A tryptophan in a surface loop stands out at the binding site of this target, a PIN domain-containing protein from Methanosarcinaceae. The helices around it carry many charged residues.

Target sequence: MHKSVHRAVVYPLKRSVRLRPGKTLPVKPSPAPIHSTETYDFPPEQSYFFDTNIWLYIYGPIGWPDQKSAIYSRTLREIRNSNGTIYINCMIISEFINAFSRIEFKQQTDYSRFKDFRNSLSFRPIAKDITSNVKKILRNTLACDPDLNVIDLPEIMSFFEQGKYDFNDLLFAEICRAKGLVFVTHDKDFSDMGVEILTANEKLLHR

Starting design, an 80-residue minibinder: MPKYTLEDFQPEDFFEPMDEAGNDPAALQAMLDEYQALLEAEQNRRVGDDERYFQRRMIEALQGMVAFVQRALDEIEEAQ

A model of the two together, with the target as the first chain:
């Protein structure tokens, strides 16, 4: 009784890397590397984690085909050619499905509420398209769900309470730190999170 | 007109040929001509309500492919 009630969300267990994203530069200069997709050498057998927006650039309806689609599709191919591994979890898949669905909802006018659109006959071909793209993502990835016993949730929540970051983004950064993964993202908000990054975002590269 | 599906025009199937073409204007022009013909054919294809979503997605993909190849050709010309 006591441990499940008292400590469900608090886990002050072990030392973790603490970041203060978006507030100040680190006092101690030792930031994780930020690599450009343009010049990165794709070391053999390196492991990666793709942010949801990267999967949307490759397989989603937004920005296709455009320059970001070209860059991140090439990045995927370079990783495959180097025998790299791309990890994914169910939260990335859930975010991809929801983002795709919301983009399509915004492009139609027959339904004013998302739930009515999602339950409509009009959504069925969209669901088939999303499913086809998720299958492609899964063929390129290895599943790796988070382990709550390893993740420093108290530290994640300390950053979340600052109101600057989505919880899932904080969790993805922690997964990457814990497993030594290169995080592929186009979101400049990851610059101070102590994660090795691969990106085409100039704002992130020129921090 | 060749048979095709939305999977034939996914980003991975487009960008490998783009990398192979590189900065070769003749290869890029051949790609542009092919995609423009496919776009015109798809825009003229009559479909029922159950195919309208996939036709829209195909037209959008082809329009993007045309624009992307055209930009690559324009950049080569500007570098002259």
């Amino acid at each position: 009784m006591h441990k499940s009630v008292h400590r469900a969300v608090v886990y002050p267990l072990k030392r973790s890397v603490r970041l203060r994203p978006g507030k100040t530069l680190p006092v101690k200069p030792s930031p994780a590397p930020i690599h450009s997709t343009e010049t990165y050498d794709f070391p053999p057998e390196q492991s990666y984690f793709f942010d949801t927006n990267i999967w949307l650039y490759i397989y989603g309806p937004i920005g296709w085909p455009d320059q970001k689609s070209a860059i991140y599709s090439r990045t995927l191919r370079e990783i495959r050619n180097s025998n790299g591994t791309i990890y994914i979890n169910c939260m990335i898949i859930s975010e991809f499905i929801n983002a795709f669905s919301r983009i399509e909802f915004k492009q139609q006018t027959d339904y004013s509420r998302f739930k009515d659109f999602r339950n409509s006959l009009s959504f069925r071909p969209i669901a088939k398209d999303i499913t086809s793209n998720v299958k492609k993502i899964l063929r390129n990835t290895l599943a790796c769900d988070p382990d709550l016993n390893v993740i420093d949730l108290p530290e994640i929540m300390s950053f979340f309470e600052q109101g600057k970051y989505d919880f899932n983004d904080l969790l993805f950064a922690e997964i990457c730190r814990a497993k030594g993964l290169v995080f592929v993202t186009h979101d400049k908000d990851f610059s101070d999170m102590g994660v090795e990054i691969l990106t085409a975002n100039e704002k992130l590269l020129h921090r | 007109m060749p048979k095709y599906t939305l999977e034939d025009f996914q980003p991975e199937d487009f960008f490998e040929p783009m990398d192979e073409a590189g900065n070769d204007p003749a290869a890029l022009q051949a790609m542009l001509d092919e995609y423009q013909a496919l776009l015109e054919a798809e825009q003229n294809r009559r479909v029922g309500d159950d195919e309208r979503y996939f036709q829209r997605r195909m037209i959008e993909a082809l329009q993007g492919m045309v624009a992307f190849v055209q930009r690559a050709l324009d950049e080569i010309e500007e570098a002259q």

All structures and binding effects here come from computation, not measurement. Binder helices 1 and 3 both meet that tryptophan, target W64. Each candidate modifies the working design, the best so far. Residues belong to the binder unless marked as the target's.

## Candidate 1

E16 in helix 1 touches target R77, while R56 and R57 in helix 3 form salt bridges with target E104 and D129. What does E16->K + R56->K + R57->E do?

Result: A large predicted loss, with no reliable pose. E57 may repel target D129, though no edit is isolated.

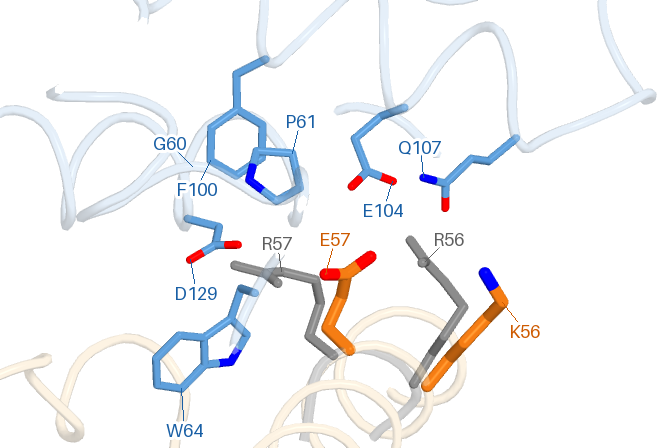
R57->E + R56->K overlaid on the earlier pose near target E104 and D129, with old side chains gray, new ones orange and target residues blue. These views use one predicted model apiece and draw its polar contacts as dashes; the discussion ignores those that don't recur across predictions.

## Candidate 2

P11 rests on target W64, which E60 only grazes. Y53 lies against target E104, P125 and I126 and hydrogen-bonds to target D129. How does P11->V + Y53->L + E60->V fare?

Result: Predicted affinity decreases sharply, and placement is uncertain. Leucine lacks tyrosine's ring and hydroxyl, a plausible contributor.

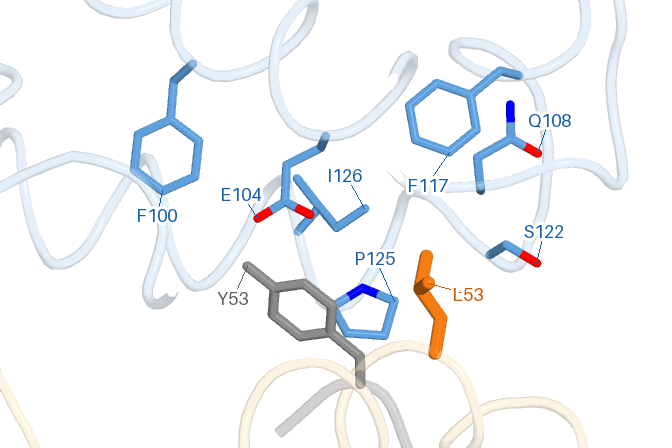
Y53->L beside target E104, P125 and I126.

## Candidate 3

Loop residue E7 brushes target S132 and K136, E12 grazes target Y59, and F68 in helix 3 touches target D66 and A70. What follows from E7->L + E12->D + F68->W?

Result: A large predicted gain makes this the working design. L7 meets target K128 and forms a backbone hydrogen bond with target S132. D12 salt-bridges target R77 as E16 loses its packing there, and the larger W68 adds target P65 and Q67. Charge pairing and broader packing may both help.

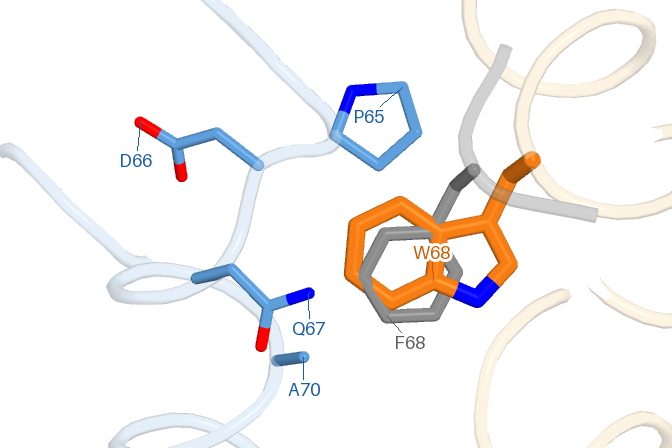
F68->W beside target P65, D66, Q67 and A70.

## Candidate 4

D50, E60 and G64 skim target P125, W64 and P65, respectively. How does D50->L + E60->W + G64->K compare?

Result: It is far inferior by the score. W60 contacts target I62 and W64, and K64 meets target P65, but R56 loses its bonds to target E104 and Q107. The added bulk may disturb neighboring interactions.

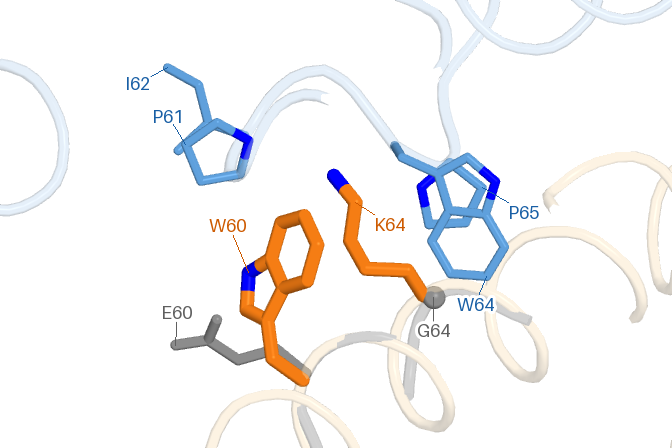
E60->W + G64->K near target I62, W64 and P65.

## Candidate 5

L6 has a backbone hydrogen bond with target K136, while D12 and R56 pair with target R77 and E104. What happens with L6->E + D12->L + R56->L?

Result: The set is predicted to be strongly deleterious, and no dependable pose emerges. Leucine can form neither salt bridge, which probably contributes.

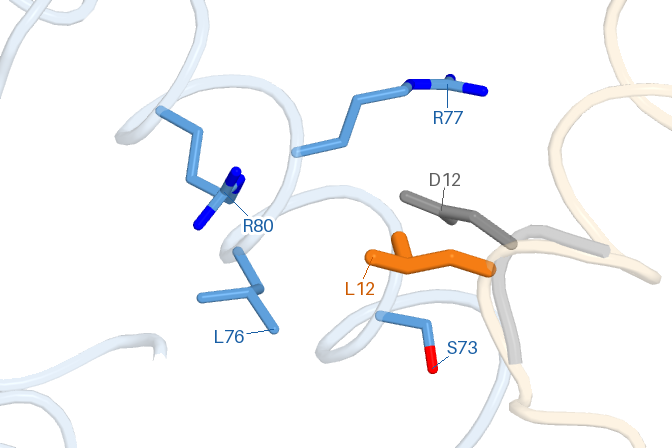
D12->L near target R77 and R80.

## Candidate 6

P11 now touches target I58 and Y59, Y53 and F54 cover target P125 and D129, and W68 lies along target P65 to Q67. What comes of P11->F + Y53->R + F54->E + W68->A?

Result: Predicted affinity decreases greatly, leaving the pose unresolved. Removing three aromatic side chains likely strips away much of helix 3's packing.

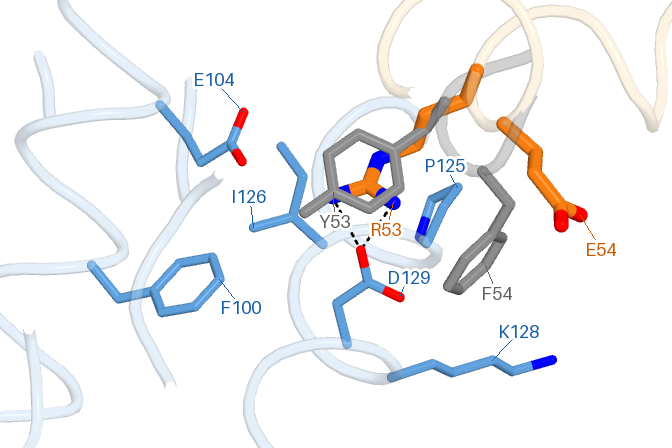
Y53->R + F54->E near target P125, K128 and D129.

## Candidate 7

L6 and L7 make backbone hydrogen bonds with target K136 and S132, E16 grazes target R77, and W68 spans target P65, D66, Q67 and A70. How does L6->P + L7->S + E16->G + W68->M fare?

Result: A large predicted loss. Both hydrogen bonds disappear, and M68 keeps only target P65 and D66. Proline may reshape the loop, while methionine offers less surface.

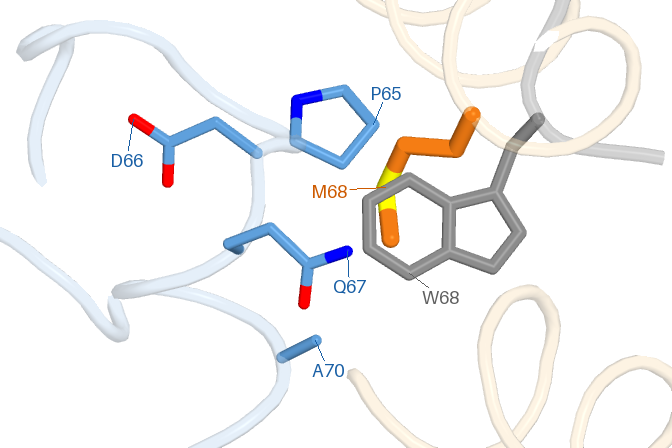
W68->M beside target P65, D66, Q67 and A70.

## Candidate 8

L6 bonds through the backbone to target K136, whereas loop residue Y4 and helix 3 residues M58 and I76 lack lasting target contacts. What does Y4->F + L6->I + M58->N + I76->A do?

Result: Predicted affinity increases, and all four edits enter the working design. I6 keeps the bond, and the other three still make no stable contact. Elsewhere, P11 regains target W64 and E16 regains target R77. The edited residues' own contacts do not explain the gain.

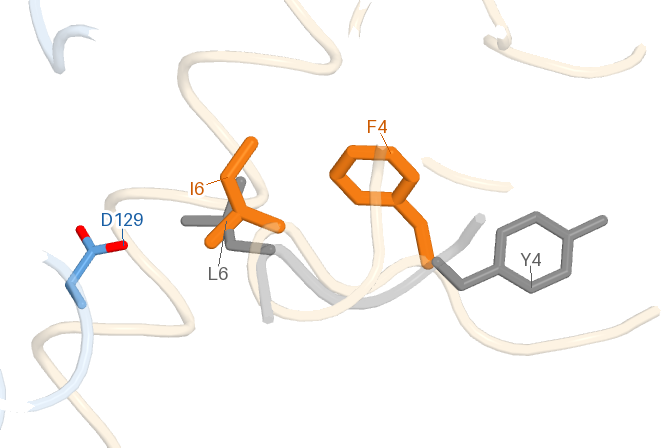
L6->I + Y4->F with target D129.

## Candidate 9

F9 and P11 both touch target W64, and R56 pairs with target E104. What is the effect of F9->E + P11->V + R56->E?

Result: A steep predicted loss, without a trustworthy pose. Charge repulsion at target E104 and poorer nonpolar cover for target W64 are both plausible.

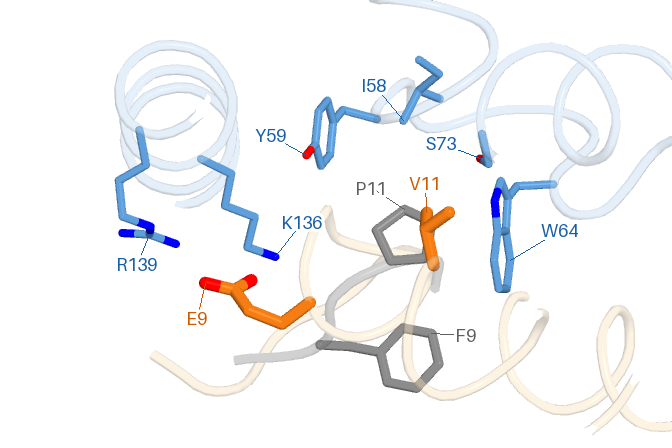
P11->V + F9->E overlaid on the earlier pose near target I58, Y59 and W64.

## Candidate 10

P11 sits against target I58, Y59 and W64, D19 pairs with target R77, and Y53 and R57 both bond to target D129. How does P11->V + D19->E + Y53->N + R57->E compare?

Result: It is far inferior by the score and cannot be placed reliably. A short amide and a like charge probably suit target D129 poorly.

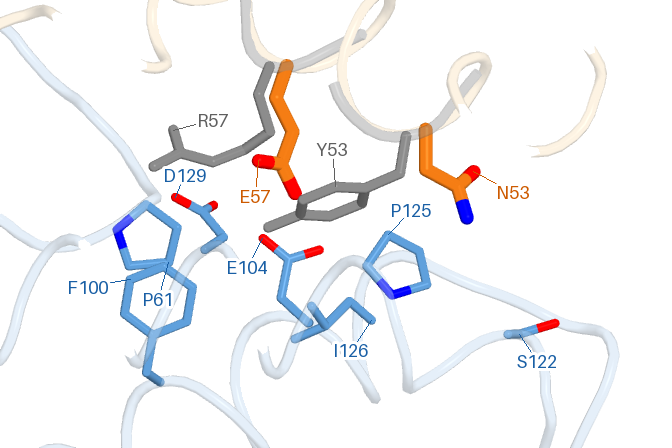
R57->E + Y53->N overlaid on the earlier pose near target P61, P125 and D129.

## Candidate 11

L7 has backbone bonds with target S132 and K136, and D12 salt-bridges target R77 and R80. E16 touches target R77, and W68 reaches from target P65 to A70. What follows from L7->E + D12->E + E16->K + W68->Y?

Result: The set is predicted to be roughly neutral and is not kept. E7 retains the bond to target K136, E12 and K16 only brush target R77, and Y68 covers target P65 and D66. The thinner contacts do not explain this tolerance, though tyrosine may partly replace tryptophan.

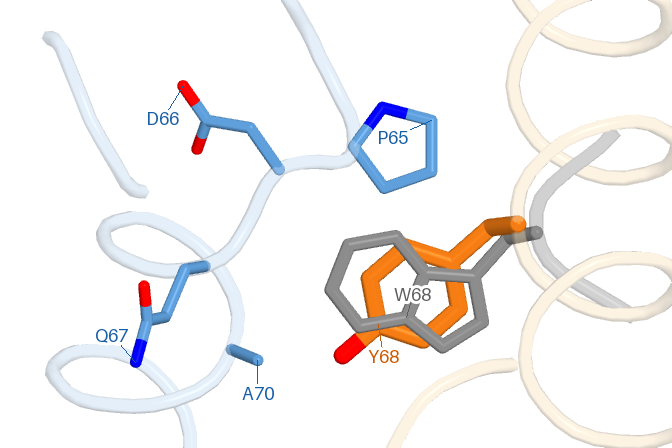
W68->Y beside target P65, D66, Q67 and A70.

## Candidate 12

D12 pairs with target R77 and R80, W68 covers the patch around target D66, and A76 has no regular target partner. What happens with D12->E + W68->H + A76->I?

Result: Predicted affinity decreases markedly. E12 keeps the bridge to target R80, and H68 merely grazes target A70. Since E12 is tolerated in candidate 11, the smaller, more polar histidine or the restored I76 is the likelier cause.

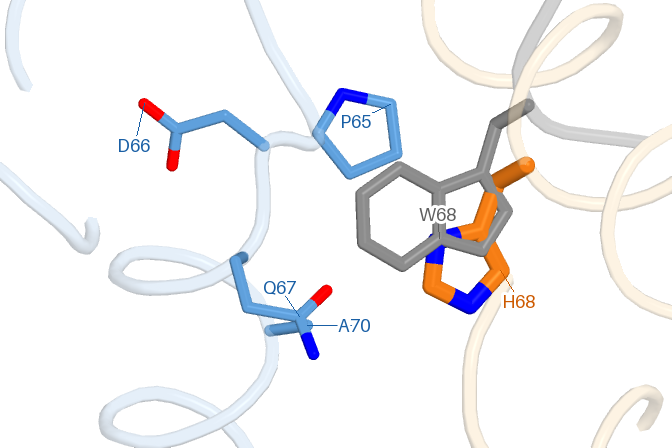
W68->H near target D66 and A70.

## Candidate 13

In helix 1, F14 and F15 press against target W64 and P65, F15 also meets target S69, A70 and S73, and E16 touches target R77. How does F14->W + F15->Y + E16->D fare?

Result: These conservative edits are predicted to be highly deleterious, with no clear pose. The larger side chains may not fit.

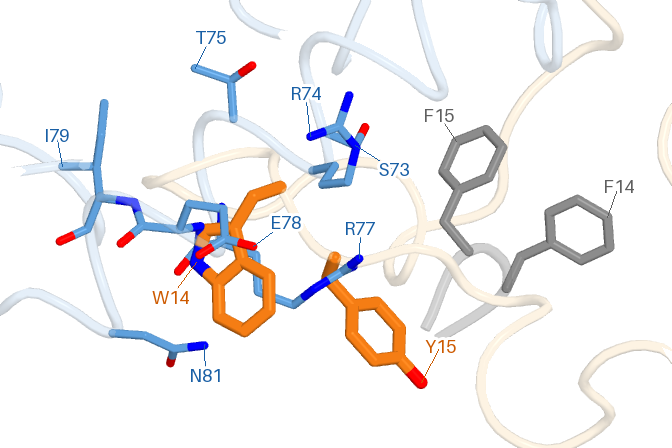
F15->Y + F14->W overlaid on the earlier pose, with target S73, R74 and R77.

## Candidate 14

L7 bonds to target S132 and K136, P11 touches target W64, D12 pairs with target R77 and R80, and Y53 bonds to target D129. What does L7->Y + P11->S + D12->Y + Y53->W do?

Result: A large predicted loss, with a shifted pose. Y7 reaches target E104, S11 and Y12 settle by target I58, and W53 moves to target Q107. These contacts apparently cannot replace the originals, including the backbone bonds from I6 and F9 to target K136.

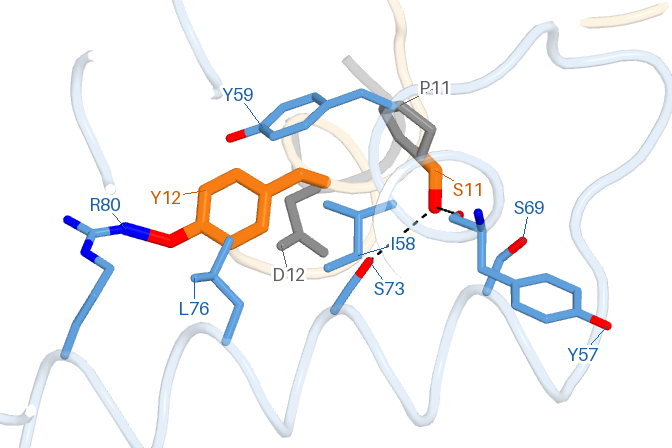
D12->Y + P11->S near target Y57, I58 and R80, with the old binder overlaid on the new pose.

## Candidate 15

P2 lacks a consistent contact, I6 bonds to target K136, E16 touches target R77, and Y53 hydrogen-bonds to target D129. How does P2->R + I6->F + E16->G + Y53->R compare?

Result: By the score, it is greatly inferior. F6 meets target W64 and R53 salt-bridges target E104 and D129, but R56 loses its own bridge. R53 may compete with it, and glycine may loosen helix 1.

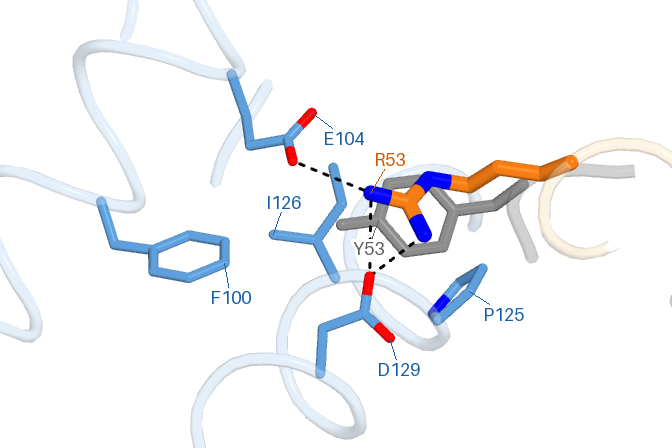
Y53->R near target E104, P125 and D129.

## Candidate 16

D12 and E16 contact target R77, while R57 lies on target P61 and pairs with target D129. What comes of D12->I + E16->K + R57->F?

Result: Predicted affinity decreases steeply, and no convincing pose appears. K16 is tolerated in candidate 11, so suspicion falls on the nonpolar replacements at 12 and 57, which face charged partners.

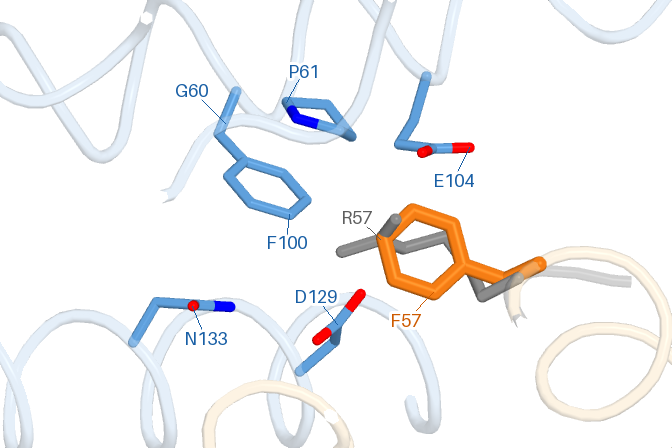
R57->F overlaid on the earlier pose near target P61 and D129.

## Candidate 17

F9, P11 and M65 all rest against target W64. What is the effect of F9->D + P11->I + M65->W?

Result: A large predicted loss. D9 hydrogen-bonds to target Y59, I11 moves to target S73, L76 and R77, and W65 scarcely reaches target W64. D12 also loses target R77. Breaking up the nonpolar cluster may displace helix 1.

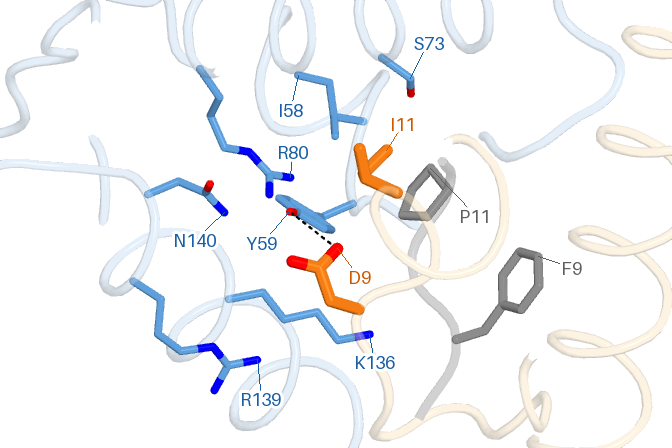
P11->I + F9->D near target I58, Y59 and S73.

## Candidate 18

I6 bonds to target K136, E16 touches target R77, and F54 covers target P125, K128 and D129. How does I6->F + E16->L + F54->V fare?

Result: It is predicted to be deleterious. F6 keeps its bond and adds target D129, and L16 still meets target R77. V54 loses steady contact, suggesting that valine is too short.

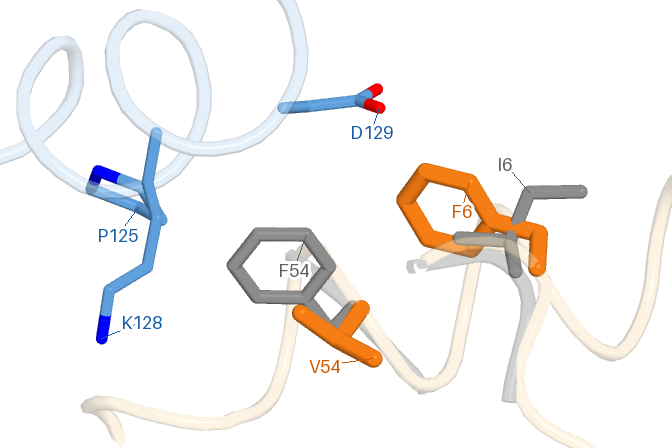
I6->F + F54->V near target P125, K128 and D129.

## What the target wants

The best design is candidate 8, far superior to the start by the score, with a confidently modelled interface. It carries Y4->F + L6->I + E7->L + E12->D + M58->N + F68->W + I76->A.

Final sequence: MPKFTILDFQPDDFFEPMDEAGNDPAALQAMLDEYQALLEAEQNRRVGDDERYFQRRNIEALQGMVAWVQRALDEAEEAQ

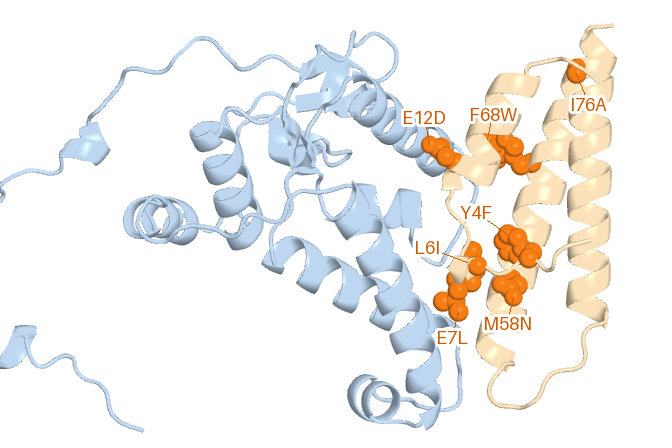
The final complex, with the target pale blue, the binder pale orange and side chains changed from the start as orange spheres.

Because edits come in groups, single-position preferences remain inferences. The predictions favor a nonpolar cluster of F9, P11, F14, F15, A61 and M65 around target W64, with loop backbone bonds to target K136. In helix 3 they favor aromatic Y53 and F54 against target P125, positive R56 and R57 facing target E104 and D129, and a large aromatic at 68, tryptophan or perhaps tyrosine. Acidic residues at 12 and 19 suit the basic patch around target R77, while positions 7 and 16 appear more tolerant.

The predictions disfavor reversing or removing the paired charges, shrinking the aromatics at 53 and 54, and adding bulk around target W64, even when that creates new contacts.